Mutating a nanobody against a hemerythrin-like protein

The target is a hemerythrin-like domain-containing protein from Bacteroidota, possibly a single domain of it: MNRTPIRRHPSLVALSKDHHFGLLLCWKIRTGFNRGISPGRMQNYVQYYFSEHLFDHFAWEERMVFTLLDEQDPLIKKALSQHRKLRKLYNQLESKPEKCEVSLGLIEELLENHIRFEERELFNHIQEVCSEAALDKLGNEINNEHISFKDEWNDVFWDKKK

The starting binder is a 118-residue nanobody: EVQLVESGGGLVQAGGSLRLSCAASGSISNIELSRWYRQAPGKQRELVASIFEGVNKRYVDSVKGRFTISRDNAENTLYLQMNSLKPEDTAVYYCWDYEDDEDLDVYWGQGTQVTVSS

Predicted structure:
Amino acid sequence: MNRTPIRRHPSLVALSKDHHFGLLLCWKIRTGFNRGISPGRMQNYVQYYFSEHLFDHFAWEERMVFTLLDEQDPLIKKALSQHRKLRKLYNQLESKPEKCEVSLGLIEELLENHIRFEERELFNHIQEVCSEAALDKLGNEINNEHISFKDEWNDVFWDKKK
Amino acid sequence: EVQLVESGGGLVQAGGSLRLSCAASGSISNIELSRWYRQAPGKQRELVASIFEGVNKRYVDSVKGRFTISRDNAENTLYLQMNSLKPEDTAVYYCWDYEDDEDLDVYWGQGTQVTVSS
């Protein structure tokens, strides 16, 4: 029995809320570039966001969401490839500090495209092809384990000067 | 050494169209992200458009609906179709390519002048 599709299945809502903060990070980086904010200030926030939240979000997706589909599924391969590229770019912030501006710009654009891909293609596909039992199980796992991102960063370089 | 070479710039009347091209003079593989920038006299260089993975396009608000970025994979050439041109589009236009490698290699073109007369 198939119900009329909803935009986001309840089992995936927590991960979609995580994606909101990822899109905010992308906007913050773009805003920092537009305002001429030093790359080091933006890098510090990106490293905070990745190390405190994004890597855990990726690991959770890889363990619990991407395994709902065949590993050879083109959408899963694409999602994993984008996770690997974002991890590589993150490491290059430290290993290639003279190219910090390039890395920040690439992170911003890749992360936004990755989030859009997951929301518009991957999650929509999962909702359509996975059984309700599988989605309910996922929802229970998220309710038991998922911790919402709480941004406690003090250097709000994206905010207007007060 | 890889060089990006823009072409297709010139003088055009307001409302007209131009198509910019950008081709690499050497071997660049695994281009993940390409961009067009522009710099008007006395202003800072600004991003105009980008194309990610050959398909995902982004534009600055002032050109949305008028400009189209695209990439021809067979010719390894980046394009910017500029329609409904306005005098404020007058600038030197630069292409930009990122090669996905260990060194974060980025390549800039030398620029092509676009002048829109009223």

Residues are numbered sequentially along each chain, without an antibody numbering scheme. Every structure and outcome here is a computed prediction, and none comes from an assay.

The site is mostly helical. On the target, Leu89, Val102, Leu106 and Leu110 offer hydrophobic surface, and Glu108, Glu109 and Glu112 form an acidic patch beside Asn113. Gln82, Lys85, Lys88 and Gln92 line a neighbouring stretch, followed by Lys96 and Lys99 in a loop. The binder's CDR1 and CDR2 loops mainly face the acidic patch, while its acid-rich CDR3 reaches toward the lysines. Each mutant is built on, and compared with, the best design so far, called the template.

The binder with L33S/F52L/K57T/E102D is predicted to outbind the starting template. In CDR1, Leu33 merely rests against target Glu109, whereas Ser33 hydrogen-bonds to it, a plausibly better match for a carboxylate. In CDR2, Leu52 keeps the phenylalanine's contacts with target Leu110 and Asn113 and also reaches Glu109. Position 57 has no steady contact either way, and Asp102 preserves a backbone hydrogen bond to target Gln92. Binder residues 101 and 104 gain backbone bonds to target Lys88 and Lys99, respectively. No single mutation can be credited, and all four enter the template.

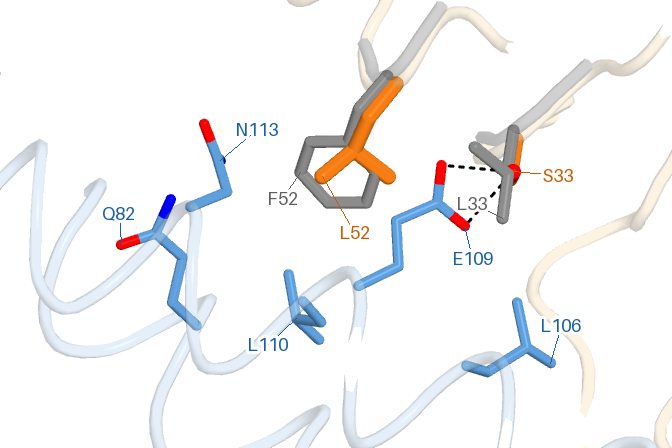
F52L and L33S near target Leu106, Glu109, Leu110 and Asn113, with old side chains in gray, new ones in orange and target residues in blue. Here and below, any dashes link polar atoms that lie close in one sampled model; some don't hold up in repeat predictions, and the text doesn't count them.

Binding-wise, the L52R/D102S variant is predicted to be severely impaired. Arg52 keeps the leucine's contacts and adds a salt bridge to target Glu109, but it also puts a charge against hydrophobic Leu110. In CDR3, Ser102 loses the backbone bond to target Gln92 and only grazes Lys88, which binder Asp101 also releases. An extra salt bridge does not guarantee a better design.

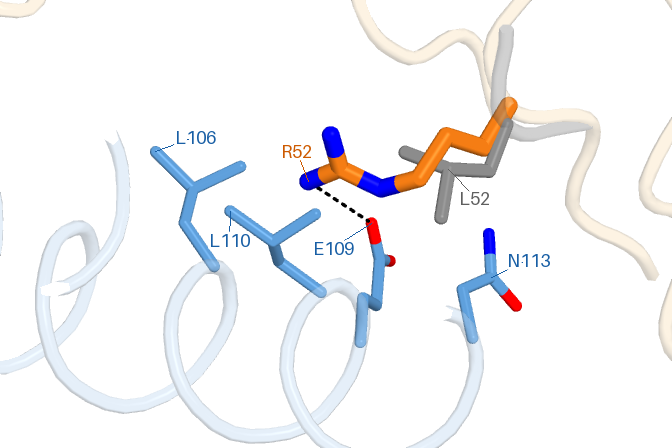
L52R beside target Leu106, Glu109, Leu110 and Asn113.

In terms of predicted binding, S33L/D103N/L104M is a step backward from the template. Leu33 trades the hydrogen bond to target Glu109 for nonpolar contact with that residue and Leu106. Met104 does much what leucine did, also touching target Ser103. Asn103 loses its backbone bond to target Lys99, and binder residues 101 and 102 lose theirs too, so a loosened CDR3 may be the cost.

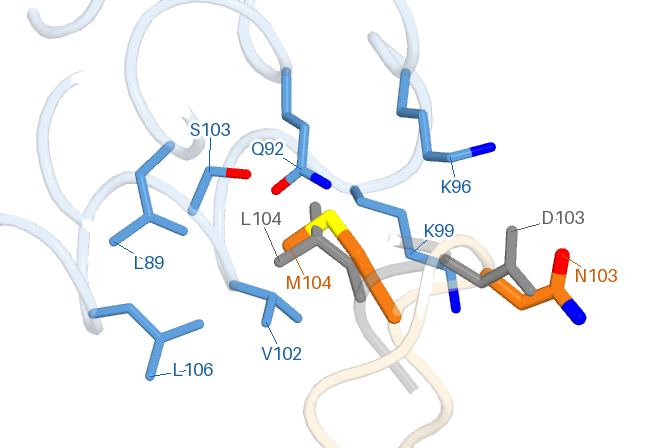
L104M and D103N near target Gln92, Lys96, Lys99 and Ser103.

The binder with E53M/D102P is expected to underperform the template by a wide margin. Methionine, like glutamate before it, only brushes the target around Gln82 and Lys85, but it offers no charge to complement the lysine. Pro102 gives up the backbone bond to target Gln92 and finds no other steady contact. Proline lacks an amide hydrogen and restricts the backbone, which may suit this loop poorly.

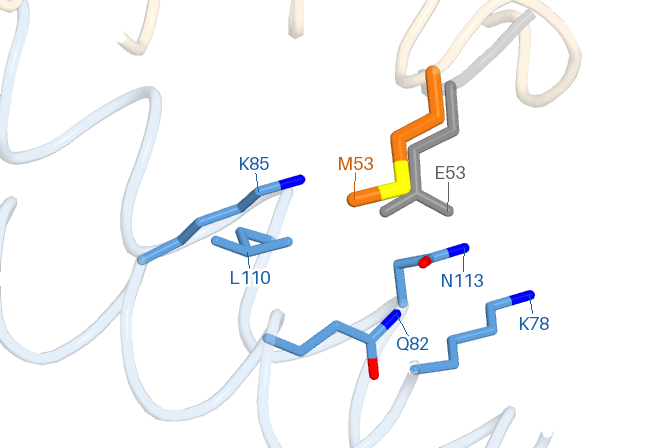
E53M among target Lys78, Gln82, Lys85, Leu110 and Asn113.

For binding, the D101E/L104Y variant is modelled as greatly impaired. In the template, Asp101 makes a backbone bond to target Lys88, and Leu104 lies against target Gln92, Lys96 and Lys99. The mutant cannot be placed reliably on the target, so there are no new contacts to interpret. Both side chains grow, and crowding is one possible cause.

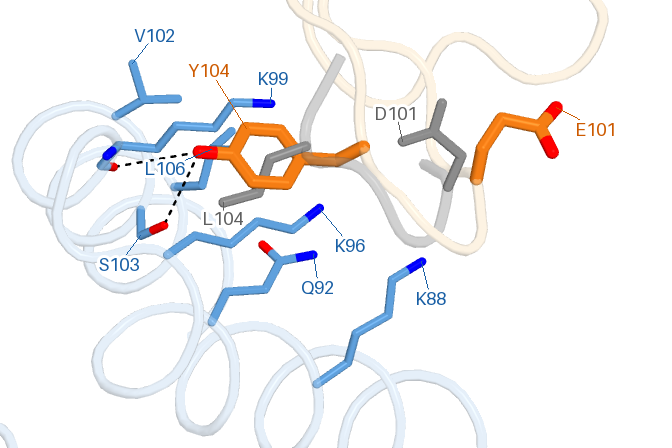
L104Y and D101E with target Lys88, Gln92, Lys96 and Lys99.

R35H/Y98W/L104M is a large step backward in predicted binding. In CDR1, His35 reduces the arginine's salt bridge with target Glu109 to a hydrogen bond. In CDR3, Trp98 extends the tyrosine's contact with target Leu106 to Leu89 and Leu110, while Met104 moves away from Lys96 and Lys99 toward Lys88 and Leu89. Backbone bonds to target Gln92 and Lys99 disappear, though one forms to Lys96. The added hydrophobic contact apparently cannot repay the weakened charge pairing and rearranged loop.

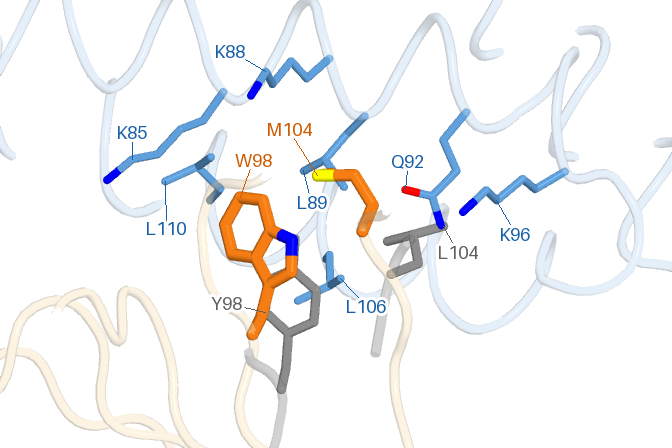
L104M and Y98W near target Lys88, Leu89, Gln92, Leu106 and Leu110.

The binder with E32Q/N56D/L104R/D105P is predicted to fall far short of the template. Its position on the target is too uncertain to read. The mutations remove Glu32's salt bridge to target Lys85, put an acid where Asn56 bonded to target Asn113 near the acidic patch, and bring an arginine toward target Lys96 and Lys99. Like-charge repulsion could contribute, as could a backbone stiffened by Pro105.

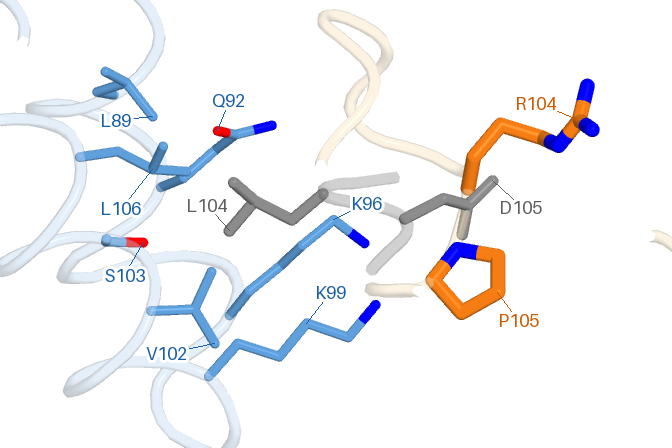
L104R and D105P near target Gln92, Lys96 and Lys99, with the mutant laid onto the template's pose.

Binding-wise, the E32L/S33L/E53D variant is predicted to be about unchanged. Leu32 abandons the salt bridge with target Lys85 and meets Leu110 instead. Leu33 exchanges its predecessor's hydrogen bond for contact with target Leu106 and Glu109, and Asp53 loses even the glutamate's glancing contacts. CDR3 also lets go of target Lys88. New hydrophobic contact may offset these polar losses, but the template stays as it is.

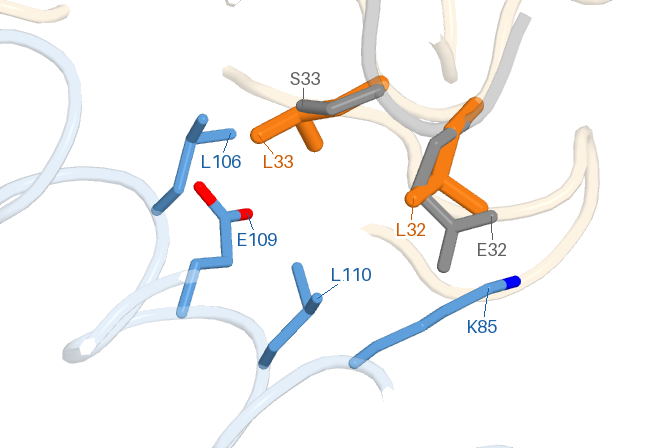
E32L and S33L with target Lys85, Leu106, Glu109 and Leu110.

In terms of computed binding, S33G/R58H is a major step backward. No dependable arrangement of the complex emerges. Glycine removes the hydroxyl that bonded to target Glu109. In CDR2, Arg58 had formed salt bridges with target Glu108 and Glu112, despite the nearby positive charge of target Arg30, and a shorter, mostly neutral histidine is unlikely to replace them.

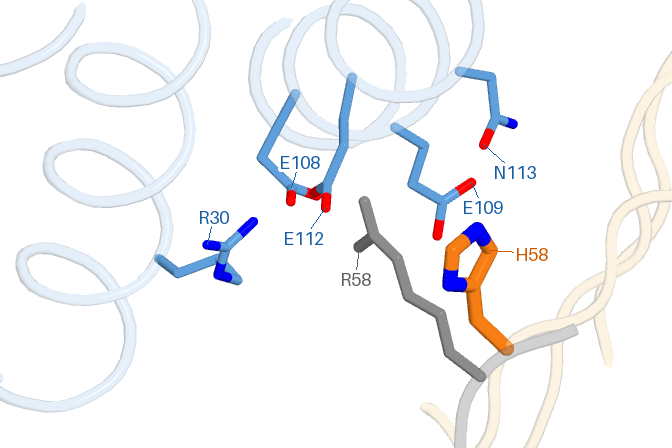
R58H beside target Arg30, Glu108, Glu109 and Glu112.

The binder with S33N/D101N/D105T is expected to outbind the template. Asn33 keeps the hydrogen bond to target Glu109 and also touches Leu106, combining polar and nonpolar contact. Asn101 moves its backbone bond from target Lys88 to Gln92, and Thr105 gives up only a faint contact with target Lys99. Asn33 is an appealing explanation, although it is not tested alone. This mutant becomes the template.

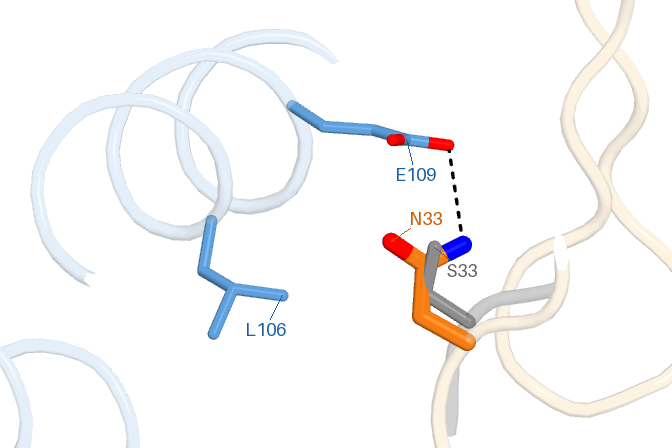
S33N next to target Leu106 and Glu109.

Binding-wise, the S50R/N56H/D100Q variant is computed to be badly impaired. It has no trustworthy placement, leaving only the old contacts as a guide. Ser50 bonded to target Glu109, Asn56 bonded to target Asn113, and Asp100 paired with target Lys88. Arginine may be too large for the serine's place, and glutamine cannot make the aspartate's salt bridge.

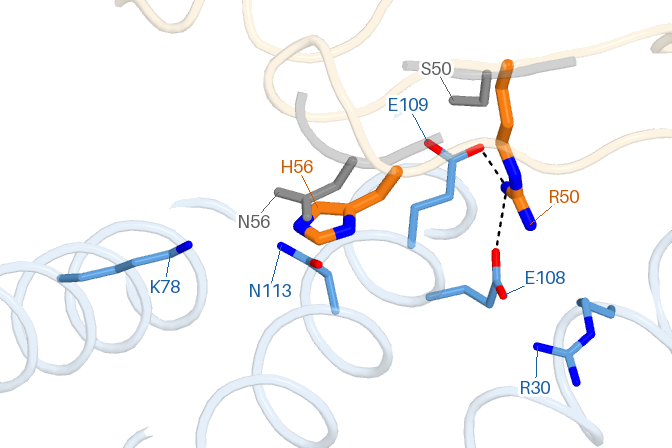
S50R and N56H near target Glu108, Glu109 and Asn113.

As for predicted binding, E53W/N56V/R58E/L104K is a long step backward, and the model settles on no convincing complex. Trp53 cannot keep the salt bridge that Glu53 makes with target Lys85 in this template, and valine's side chain cannot hydrogen-bond to target Asn113. Glu58 would face the target's glutamates and Lys104 its lysines, so repulsion is a reasonable suspect at both ends of the site.

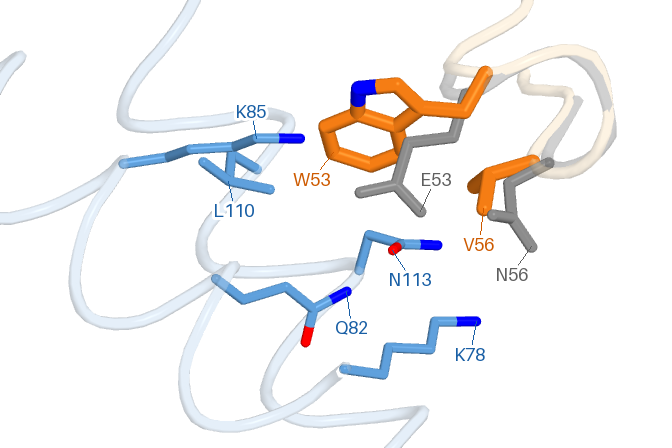
E53W and N56V near target Gln82, Lys85 and Asn113, with the mutant laid onto the template's pose.

The binder with E53D/Y98M/D102S is predicted to underperform the template greatly. The shorter Asp53 loses the salt bridge to target Lys85, while Met98 still meets target Leu106. Asp102 had a salt bridge to target Lys88 and a backbone bond to Gln92, but Ser102 has only a backbone bond to Lys88. The whole binder shifts, and its Asp100 switches from target Lys88 to Lys85. The lost acidic contacts may have helped hold it in register.

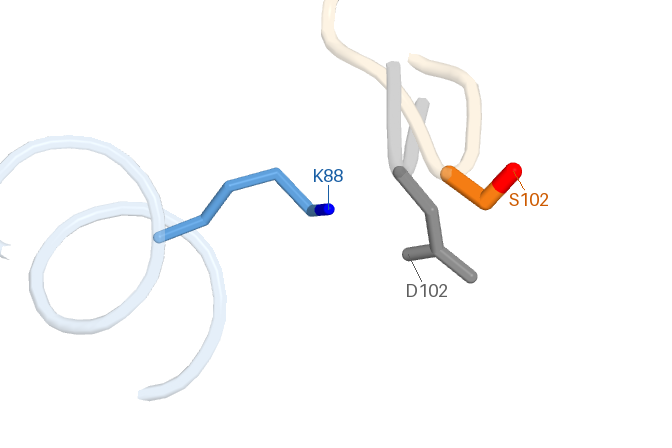
D102S by target Lys88, with the template laid onto the mutant's pose.

In binding, the R58D/D100E variant is predicted to be heavily impaired. Asp58 makes no steady contact, forfeiting the salt bridges to target Glu108 and Glu112. Glu100 keeps its charge but leaves target Lys88 to lie against Lys85. Reversing the charge opposite the acidic patch seems the likelier culprit, though the mutations are not separated.

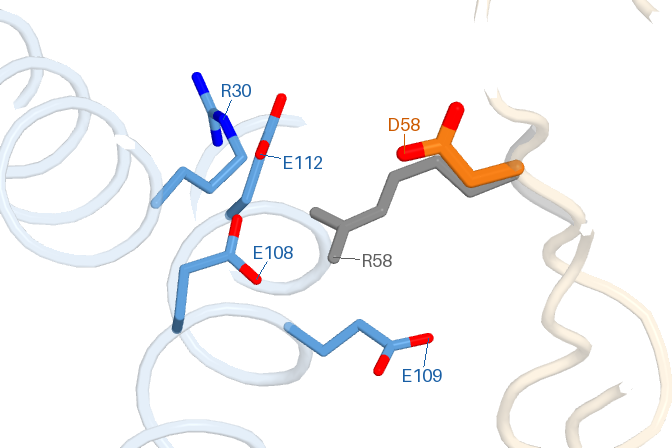
R58D opposite target Arg30, Glu108, Glu109 and Glu112.

In terms of predicted binding, E32L/L104G is an improvement over the template. Leu32 replaces the salt bridge to target Lys85 with nonpolar contact, while binder Glu53 still pairs with that lysine and gains a hydrogen bond to target Gln82. Gly104 sheds the leucine's side-chain contacts yet keeps the backbone bond to target Lys99. Binder Tyr98 now reaches target Leu89 and hydrogen-bonds to Gln92, although binder Asp102 loses its bridge to Lys88. Removing bulk may let CDR3 settle more snugly. Both mutations are carried forward.

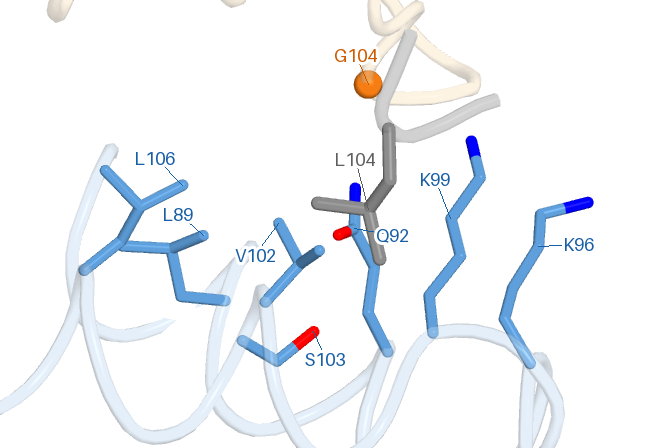
L104G near target Leu89, Gln92, Lys96 and Lys99.

The binder with N33L/L52K/G104L/T105S is modelled as binding far less well than the template. Leu33 moves from target Leu106 to Glu109. Lys52 forms a salt bridge with that glutamate but loses the leucine's contacts with target Leu110 and Asn113. The restored Leu104 lands on target Lys85, Lys88 and Leu89 instead of bonding to Lys99, and Ser105 has no steady partner. The binder shifts, breaking the polar contacts of its Ser50 and Glu53. As with arginine, a positive charge at position 52 appears a poor trade.

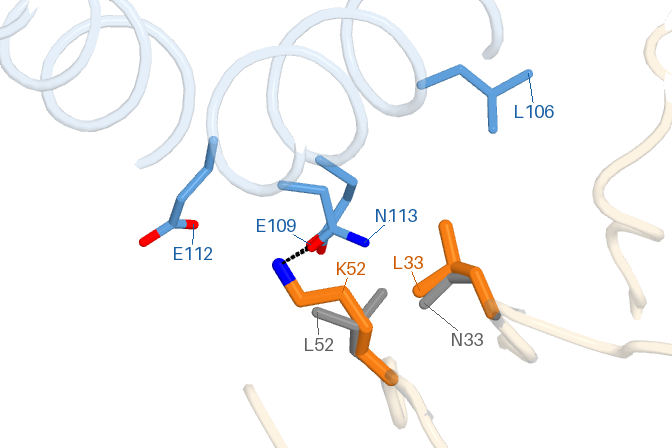
L52K and N33L near target Leu106, Glu109 and Asn113, with the template laid onto the mutant's pose.

Binding-wise, the R35K/S50N/Y98R variant is expected to be sharply impaired. Lys35 keeps the positive charge yet loses the salt bridge to target Glu109, while Asn50 preserves the serine's hydrogen bond to it. Arg98 retains the tyrosine's contacts with target Gln92, Val102 and Leu106 but not Leu89. New CDR3 backbone bonds to target Gln92 do not rescue the mutant. The lost bridge and a charge placed on hydrophobic surface are both plausible causes.

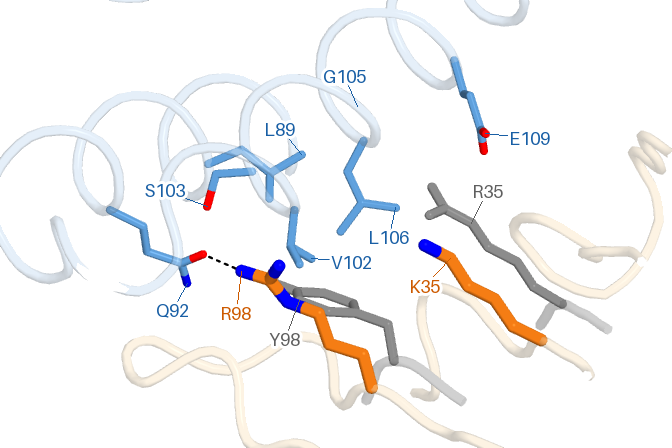
Y98R and R35K with target Leu89, Gln92, Val102, Leu106 and Glu109.

The best design overall carries E32L/L33N/F52L/K57T/D101N/E102D/L104G/D105T relative to the start. It has a confidently modelled interface and is predicted to bind far better than the starting nanobody.

Its sequence is: EVQLVESGGGLVQAGGSLRLSCAASGSISNILNSRWYRQAPGKQRELVASILEGVNTRYVDSVKGRFTISRDNAENTLYLQMNSLKPEDTAVYYCWDYEDNDDGTVYWGQGTQVTVSS

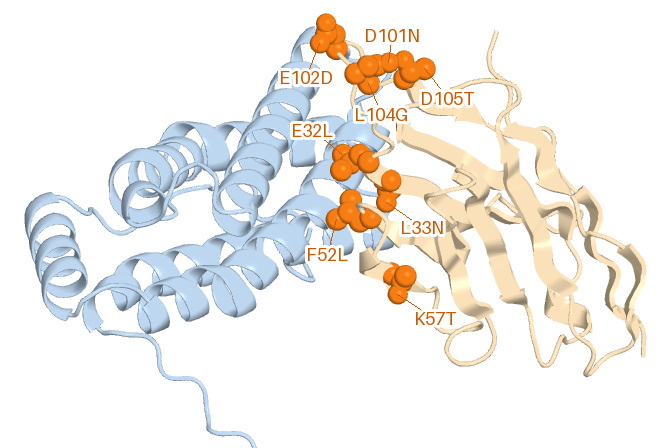
The final complex, with the target in pale blue, the binder in pale orange and side chains that differ from the start as orange spheres.

Since every mutant combines several changes, the preferences at individual positions are inferences. At the target's acidic patch, the predictions favor binder Arg35 and Ser50 facing Glu109, and Arg58 bridging Glu108 and Glu112. Beside them, they favor Leu52 over target Leu110, Asn56 bonding to target Asn113, and asparagine at position 33 against target Leu106.

Toward the target's lysines, the predictions favor acids at binder positions 53, 100 and 103, with Glu53 reaching Lys85, Asp100 pairing with Lys88 and Asp103 with Lys96. Position 32 can then be a leucine. Binder Tyr98 suits the surface formed by target Leu89, Val102 and Leu106 while bonding to Gln92, and glycine at position 104 suffices for the backbone bond to target Lys99. The predictions argue against replacing Arg35 or Arg58, placing a positive charge at 52 or 98, putting serine or proline at 102, and introducing aromatic or basic side chains at 104.